# Reshaping a minibinder against the ArsD repressor

The target was ArsD, the arsenical resistance operon transcriptional repressor from a Verrucomicrobiales bacterium, and the binder was a 91-residue minibinder.

Target sequence: MAKLFFILIFMKNIQVYDPALCCPTGVCGPSVDPDLVRVSALIAKLKKDGHSVERYNLGQQPTEFITNSVVKTVLAEEGVECLPLIFIDGQLVSRGEYPDLSVWNGWLEDGSPEI

Starting binder: HLSVFEQMSAADKAEVRRILRELRAYIAENPDEEEFSPEAQADIRRLMNLLQKVKGGIKVFVLLIELLLGVKNGDPGQAQVLENIIDRIEQ

Co-folded model of the target and the binder:
């Protein structure tokens, strides 16, 4: 009861448009991208906290990159260096980097007054 | 006319043409698949890597993916545009 009410009030819709990689974990051949490992852990935490998180990979879901007009335009004008693109509730909040946890917490303001 | 291909080596142009033909054939053979196979995903990444080497190449990459999706959705106009581009790469 309280958990469902909390989720409905504080849930954010998060969309992450990732660059084309060999795999979503960031492990491709002999190298590991520490940013992608850190982001994967953060995404898991955000989902556990009740947020709706969807990730799109250019090589796996190219349709999503074309149907979002903002993504299509920025990608065409700036190139793959504009990725990742991050949206919260449909608003573009970040491009070209995966922000650290403190930036995410500022965006997500979960309504907890204790912290 | 897509001048981005004039910036590419003959080997890179041949590889782009090969990839586009393979992706087009893959789409035709798998019309109901929602996800690209691992091989198609690798082709898309290779295509991006080749095109990002040249000025304006990422804009062309976005166009080519849009055209491939148009072929997947049965748009004959986009299929014709893609075919014309493939033919021009050979020049």
């Amino acid at each position: 009861m309280a958990k469902l009410f909390f989720i409905l009030i504080f849930m954010k819709n998060i969309q992450v448009y990732d660059p084309a990689l060999c795999c979503p974990t960031g492990v491709c051949g002999p190298s590991v991208d520490p940013d992608l490992v850190r982001v994967s852990a953060l995404i898991a935490k955000l989902k556990k906290d009740g947020h709706s998180v969807e990730r799109y990979n250019l090589g796996q879901q190219p349709t999503e990159f074309i149907t979002n007009s903002v993504v299509k335009t920025v990608l065409a004008e700036e190139g793959v260096e504009c990725l990742p693109l991050i949206f919260i509730d449909g608003q573009l909040v970040s491009r070209g980097e995966y922000p650290d946890l403190s930036v995410w917490n500022g965006w997500l303001e979960d309504g907890s007054p204790e912290i | 006319h897509l001048s981005v291909f004039e910036q590419m080596s003959a080997a890179d142009k041949a590889e782009v043409r090969r990839i586009l033909r393979e992706l087009r054939a893959y789409i035709a053979e798998n019309p109901d698949e929602e996800e690209f196979s691992p091989e198609a995903q690798a082709d898309i990444r290779r295509l991006m890597n080749l095109l990002q080497k040249v000025k304006g190449g990422i804009k062309v990459f976005v166009l080519l993916i849009e055209l491939l999706l148009g072929v997947k959705n049965g748009d004959p106009g986009q299929a014709q545009v893609l075919e014309n581009i493939i033919d021009r790469i050979e020049q």

The site combined helical and loop surfaces. The binder's helix 4 lay against the target's Pro62, Thr63, Ile66, Lys72, Leu75, Ala76 and Gly79, while helix 3 met the target's Ala20, Leu21, Leu58, Gln60 and Val80. All structures and binding effects here were computed from models of the complex, and none was measured. Each design edited the parent sequence, meaning the best binder up to that point.

## Helices 3 and 4

In the models, I44T+M48F appeared neutral for binding. On the binder's helix 3, Ile44 had grazed the target's Gly59, whereas threonine rested on Pro62. Phenylalanine covered the same target residues as Met48, Leu58 and Val80, so its ring found no new partner. The parent sequence stayed.

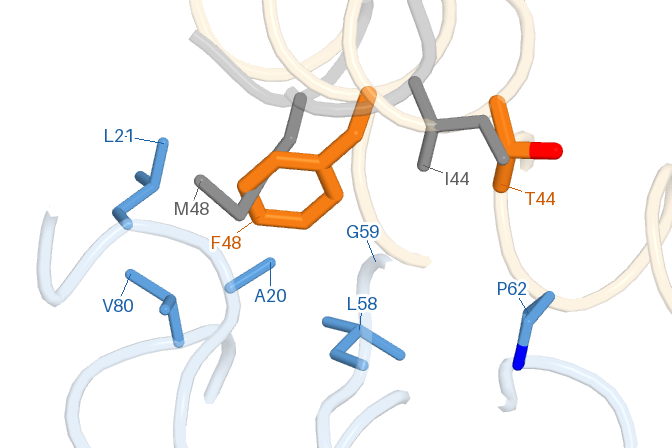
M48F and I44T near the target's Leu58, Pro62 and Val80, with old side chains gray, new ones orange and target residues blue. Only one of the repeated predictions is pictured each time, with dashes for its possible hydrogen bonds; a bond that most other predictions lack is treated as absent in the text.

Computationally, the binder carrying Q41M+I58K+V62I bound less well than the parent sequence and was dropped. It had no reliable pose, so its contacts were unknown. The binder's Gln41 had touched the target's Gln60, while Ile58 and Val62 shared the target's Leu75. A charged lysine plausibly suited that greasy surface poorly.

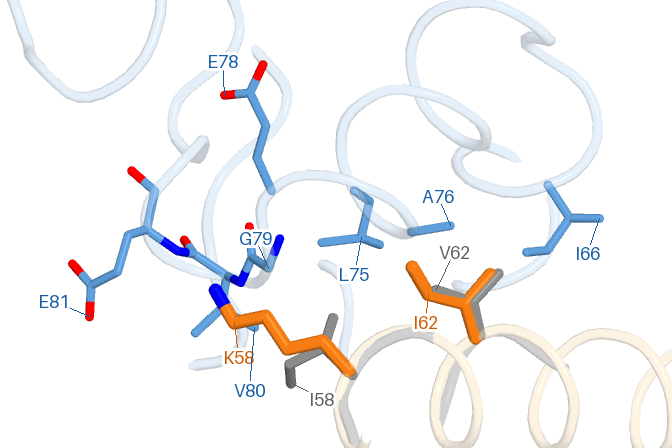
V62I and I58K laid onto the earlier pose, near the target's Leu75, Ala76 and Val80.

## The loop at position 36

On this prediction, F36Y+Q52N would strengthen binding, and both edits were kept. Tyrosine preserved the binder loop's packing on the target's Pro62 and added a hydrogen bond to Gln60. That bond joined two backbones, so the new hydroxyl was not responsible for it directly. Position 52 still only brushed the target's Val80, which the binder's Ile58 now reached.

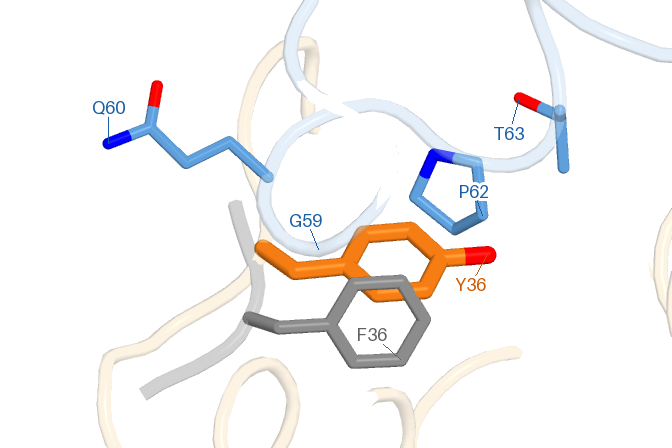
F36Y beside the target's Gln60 and Pro62.

## Along helix 4

K13R+I58M appeared to compromise modelled binding and was discarded. Position 13, on helix 2, had no lasting target contact either way. Methionine covered the target's Leu75, Gly79 and Val80 just as isoleucine had, leaving the decline unexplained.

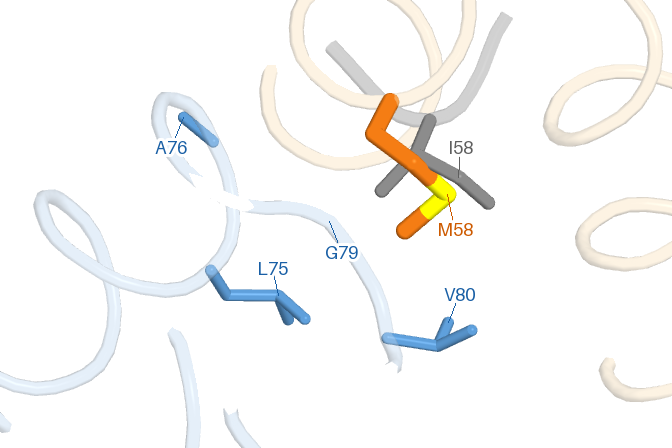
I58M against the target's Leu75, Gly79 and Val80.

The binder with N49R+V62D+K72T was computed to bind far worse and was rejected. No dependable pose emerged. The binder's Asn49 had made no steady contact and its Lys72 had only skimmed the target's Thr63, but Val62 had nestled against the target's Lys72, Leu75 and Ala76. The cost of burying a carboxylate there was a likely culprit.

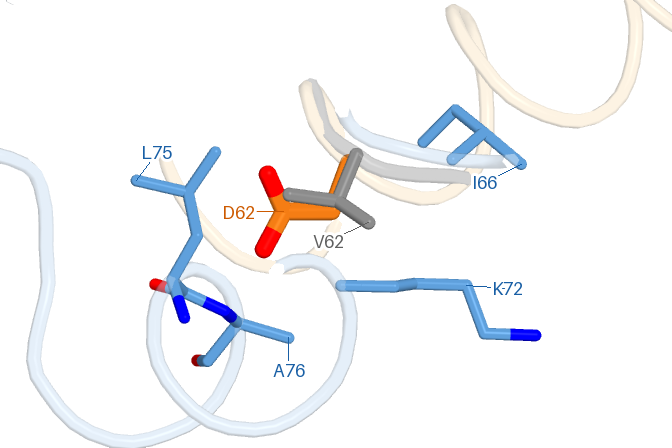
V62D laid onto the earlier pose, among the target's Lys72, Leu75 and Ala76.

E39D+I58M+L69D was predicted to make binding stronger and became the parent sequence. The binder's Leu69 had leaned on the target's Thr63 and Ile66; aspartate kept Ile66 and hydrogen-bonded to Thr63, a natural partner for a polar group. Position 58 kept its neighbors, position 39 stayed out of contact, and the binder's Asn52 settled on the target's Val80. The hydrogen bond may have helped, but it was not tested alone.

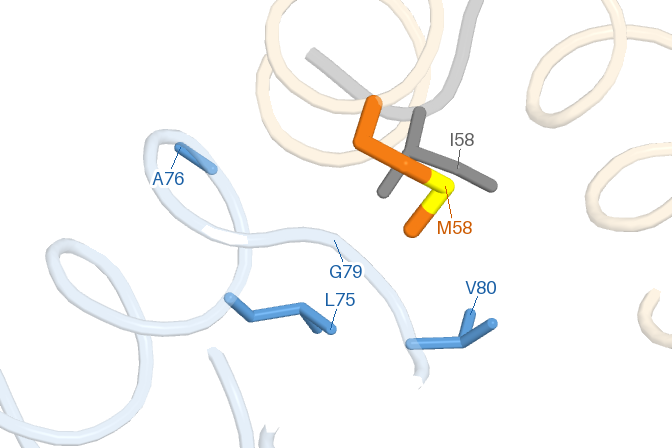
I58M beside the target's Leu75, Gly79 and Val80.

In the models, I44L+N52Y+M58V appeared to weaken binding and was set aside. The binder's Leu44 still met the target's Gly59 and Pro62, and Tyr52 still met Val80. Valine at 58, however, kept only the target's Gly79 and let go of Leu75 and Val80, suggesting it was too short for the patch. The binder's Met48 also lost the target's Ala20.

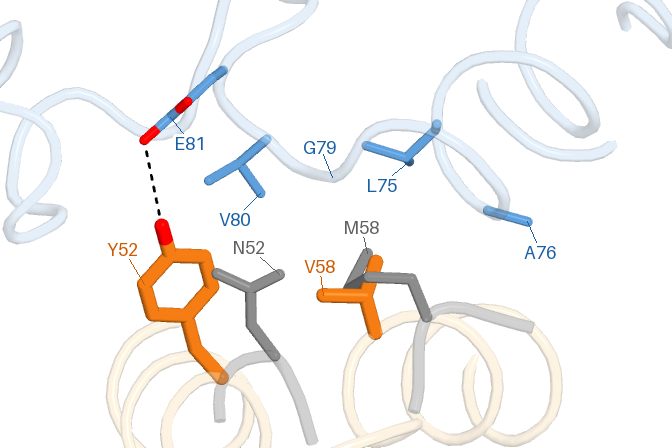
M58V and N52Y near the target's Leu75, Gly79 and Val80.

Computationally, N52L+K59R+V62L bound far less favorably than the parent sequence, which stayed. Leucine at 52 left the target's Val80, leucine at 62 lost the target's Lys72, and arginine at 59 touched Ala76 as lysine had. The pose shifted, costing the binder's Glu35 its hydrogen bond to the target's Gln61, and Tyr36 its hold on Gln60 and Pro62. Extra bulk at 62 may have levered the binder out of place.

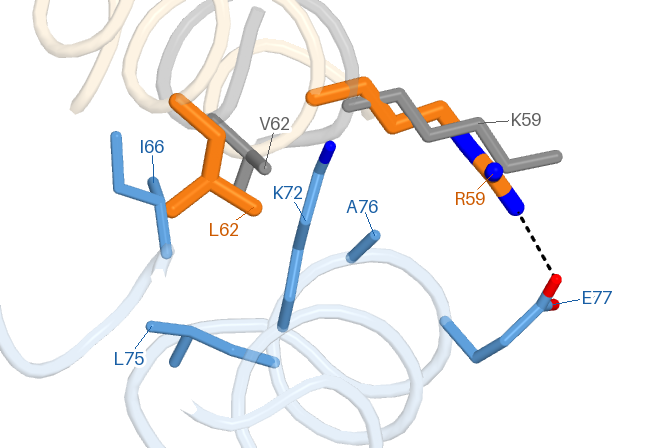
V62L and K59R near the target's Lys72, Leu75 and Ala76.

On this prediction, V16I+M58I+D69S would improve binding, so all three edits were carried forward. The binder's Ser69 kept the hydrogen bond to the target's Thr63 without a charge, though it gave up Ile66. Isoleucine at 58 matched methionine's contacts, position 16 stayed off the interface, and Asn52 slipped from the target's Val80. These contacts offered no clear reason for the gain.

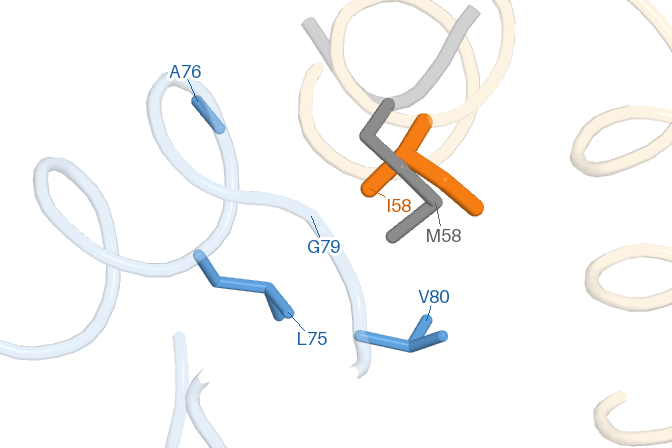
M58I against the target's Leu75, Gly79 and Val80.

## The loop and helix 4 together

Y36W+K59M+K72T appeared to compromise predicted binding severely and was dropped. Tryptophan at 36 lost the backbone bond and packing at the target's Gln60 and Pro62, merely grazing Thr63, so the larger ring perhaps did not fit. Methionine at 59 loosened the contact with the target's Ala76, and binder position 72 had no steady partner before or after. The binder's Ser69 also lost its hydrogen bond.

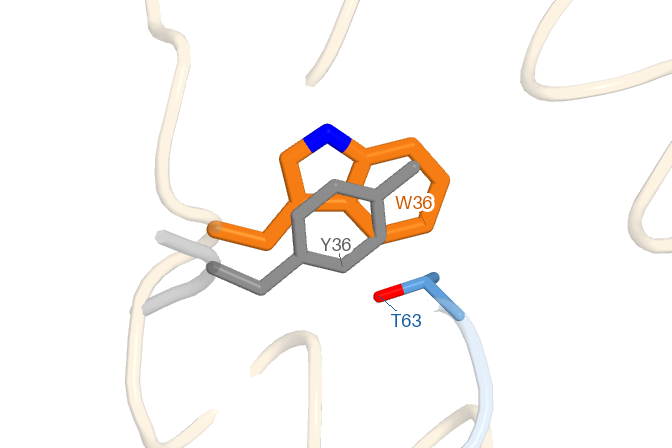
Y36W near the target's Thr63, with the old binder laid onto the new pose.

The binder carrying Y26F+I58M was computed to bind much worse and was not kept. Methionine retained all of isoleucine's partners and added the target's Ala76, while position 26 on helix 2 never held the target. The contacts did not explain the drop, though removing the tyrosine hydroxyl might have disturbed the binder's own fold.

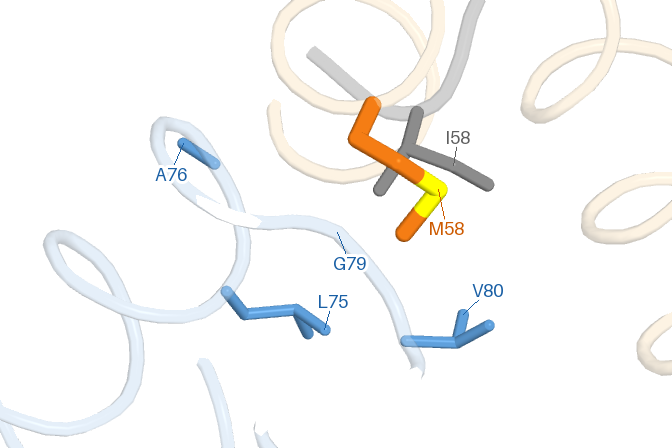
I58M among the target's Leu75, Ala76, Gly79 and Val80.

I44V+I58M was predicted to make no real difference, leaving the parent sequence in place. Valine at 44 still touched the target's Gly59, and methionine covered the usual hydrophobic patch. This suggested that Met58 was tolerable, and that its companion edits mattered in the earlier declines.

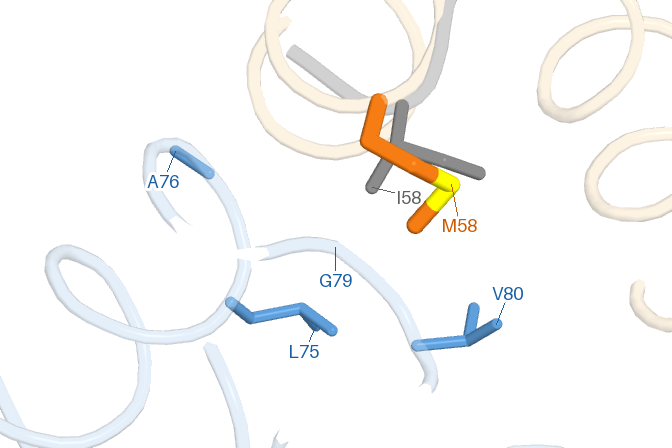
I58M next to the target's Leu75, Gly79 and Val80.

In the models, Y36F+L64I+S69L appeared to reduce binding and was discarded. Phenylalanine at 36 kept the backbone bond and the target's Pro62 but stopped packing on Gln60. Leucine at 69 traded the hydrogen bond to the target's Thr63 for nonpolar contact with Thr63 and Ile66, and position 64 stayed out of contact. Either lost interaction could have mattered.

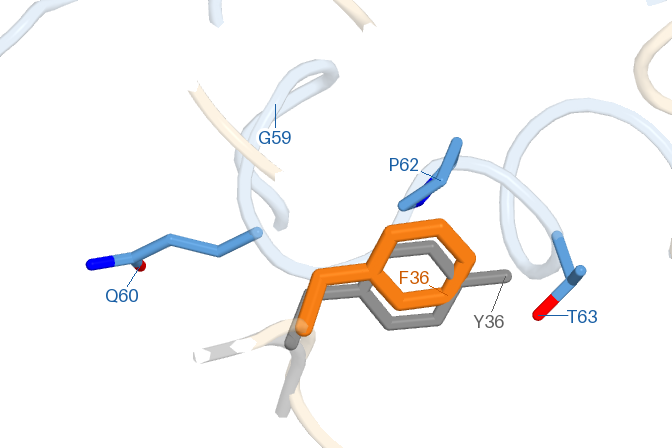
Y36F beside the target's Gln60 and Pro62.

Computationally, I58Y+F61M+I65M bound far worse than the parent sequence and was rejected, with no trustworthy pose. It replaced three packing residues of helix 4 at once: Ile58 on the target's Leu75 patch, Phe61 on the target's Leu58, and Ile65 on Pro62 and Ile66. A bulky ring and two flexible chains may have spoiled that face's fit.

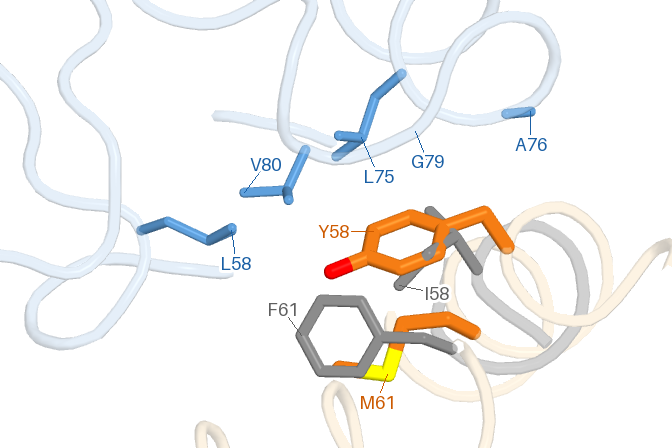
I58Y and F61M near the target's Leu58, Leu75 and Val80.

## Helix 3 and the target's Ala20 loop

On this prediction, R45F+M48V+E90G would make binding stronger, and it became the parent sequence. The binder's Arg45 had touched only the target's Ala20, whereas phenylalanine spread over Ala20, Leu21 and Cys22, a nonpolar stretch well suited to a ring. The binder's Gln41 also gained the target's Pro24. Valine at 48 gave up the target's Ala20 and only brushed Leu58 and Val80, while position 90 made no contact. The gain came even though the binder's Ser69 lost its hydrogen bond.

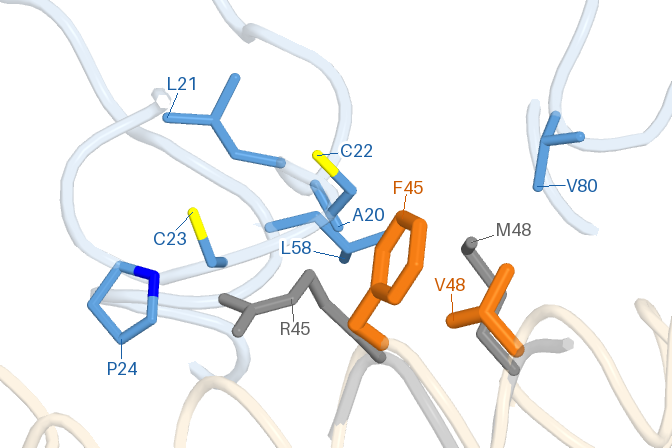
R45F and M48V near the target's Ala20, Leu21, Cys22 and Val80.

E33A+I44V appeared neutral for modelled binding and was not adopted. The binder's loop position 33 had no steady partner either way. Valine at 44 kept the target's Gly59 but lost Pro62, apparently a dispensable contact for this position.

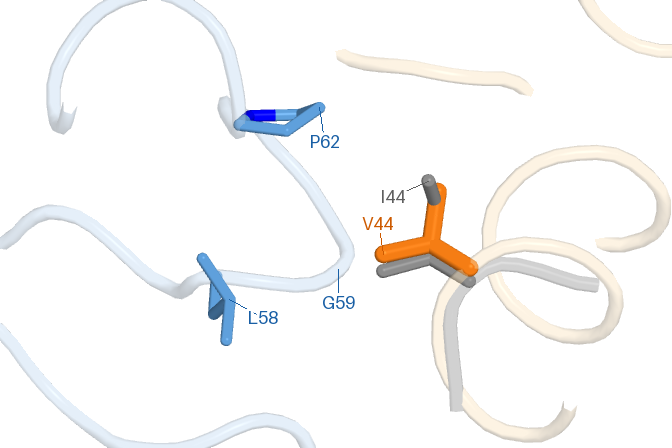
I44V near the target's Gly59 and Pro62.

The binder with P38E+F45R+I58M was computed to bind comparably to the parent sequence, which stayed. Glutamate at 38 left the target's Pro24, arginine at 45 kept only Ala20, and position 58 held its partners. The binder's Glu35, Gln41 and Val62 lost the target's Gln60, Pro24 and Leu75, respectively. Perhaps in compensation, the binder's Asn52 packed on the target's Val80 and hydrogen-bonded to its backbone and to Glu81.

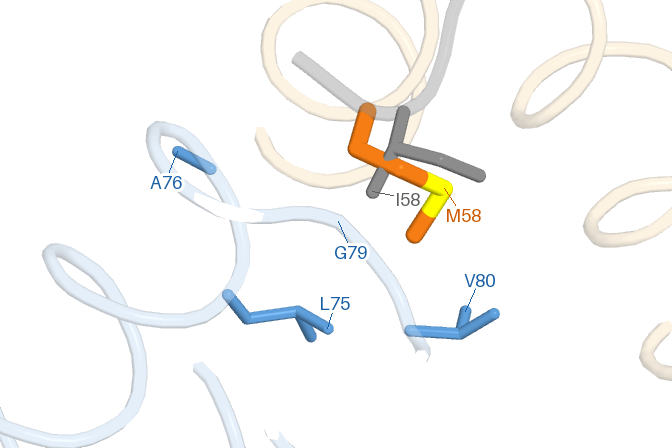
I58M facing the target's Leu75, Gly79 and Val80.

## What the target wants

The best design carried V16I+F36Y+E39D+R45F+M48V+Q52N+L69S+E90G. It had a confidently modelled interface and was predicted to bind far better than the starting binder.

Final binder: HLSVFEQMSAADKAEIRRILRELRAYIAENPDEEEYSPDAQADIFRLVNLLNKVKGGIKVFVLLIELLSGVKNGDPGQAQVLENIIDRIGQ

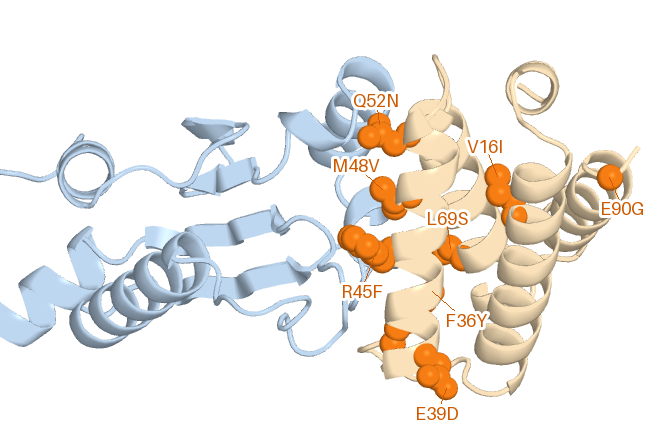
The whole final complex, with the target pale blue, the binder pale orange and side chains that differ from the start as orange spheres.

The predictions favored a nonpolar face on the binder's helix 4: isoleucine or methionine at 58 over the target's Leu75, Gly79 and Val80, compact Val62 on Leu75 and Ala76, Phe61 on Leu58, and Ile65 on Pro62 and Ile66. Alongside, the binder's Lys59 and Glu66 formed salt bridges with the target's Glu77 and Lys72.

They also favored binder Tyr36 against the target's Gln60 and Pro62, and a small polar residue at binder position 69, although its hydrogen bond did not persist. Phe45 suited the target's Ala20 loop, but a design with arginine there kept pace. Position 44 tolerated valine.

Since edits came in groups, the warnings remained inferences. The predictions argued against charge at binder positions 58 and 62, valine or tyrosine at 58, larger side chains at 62, and tryptophan at 36.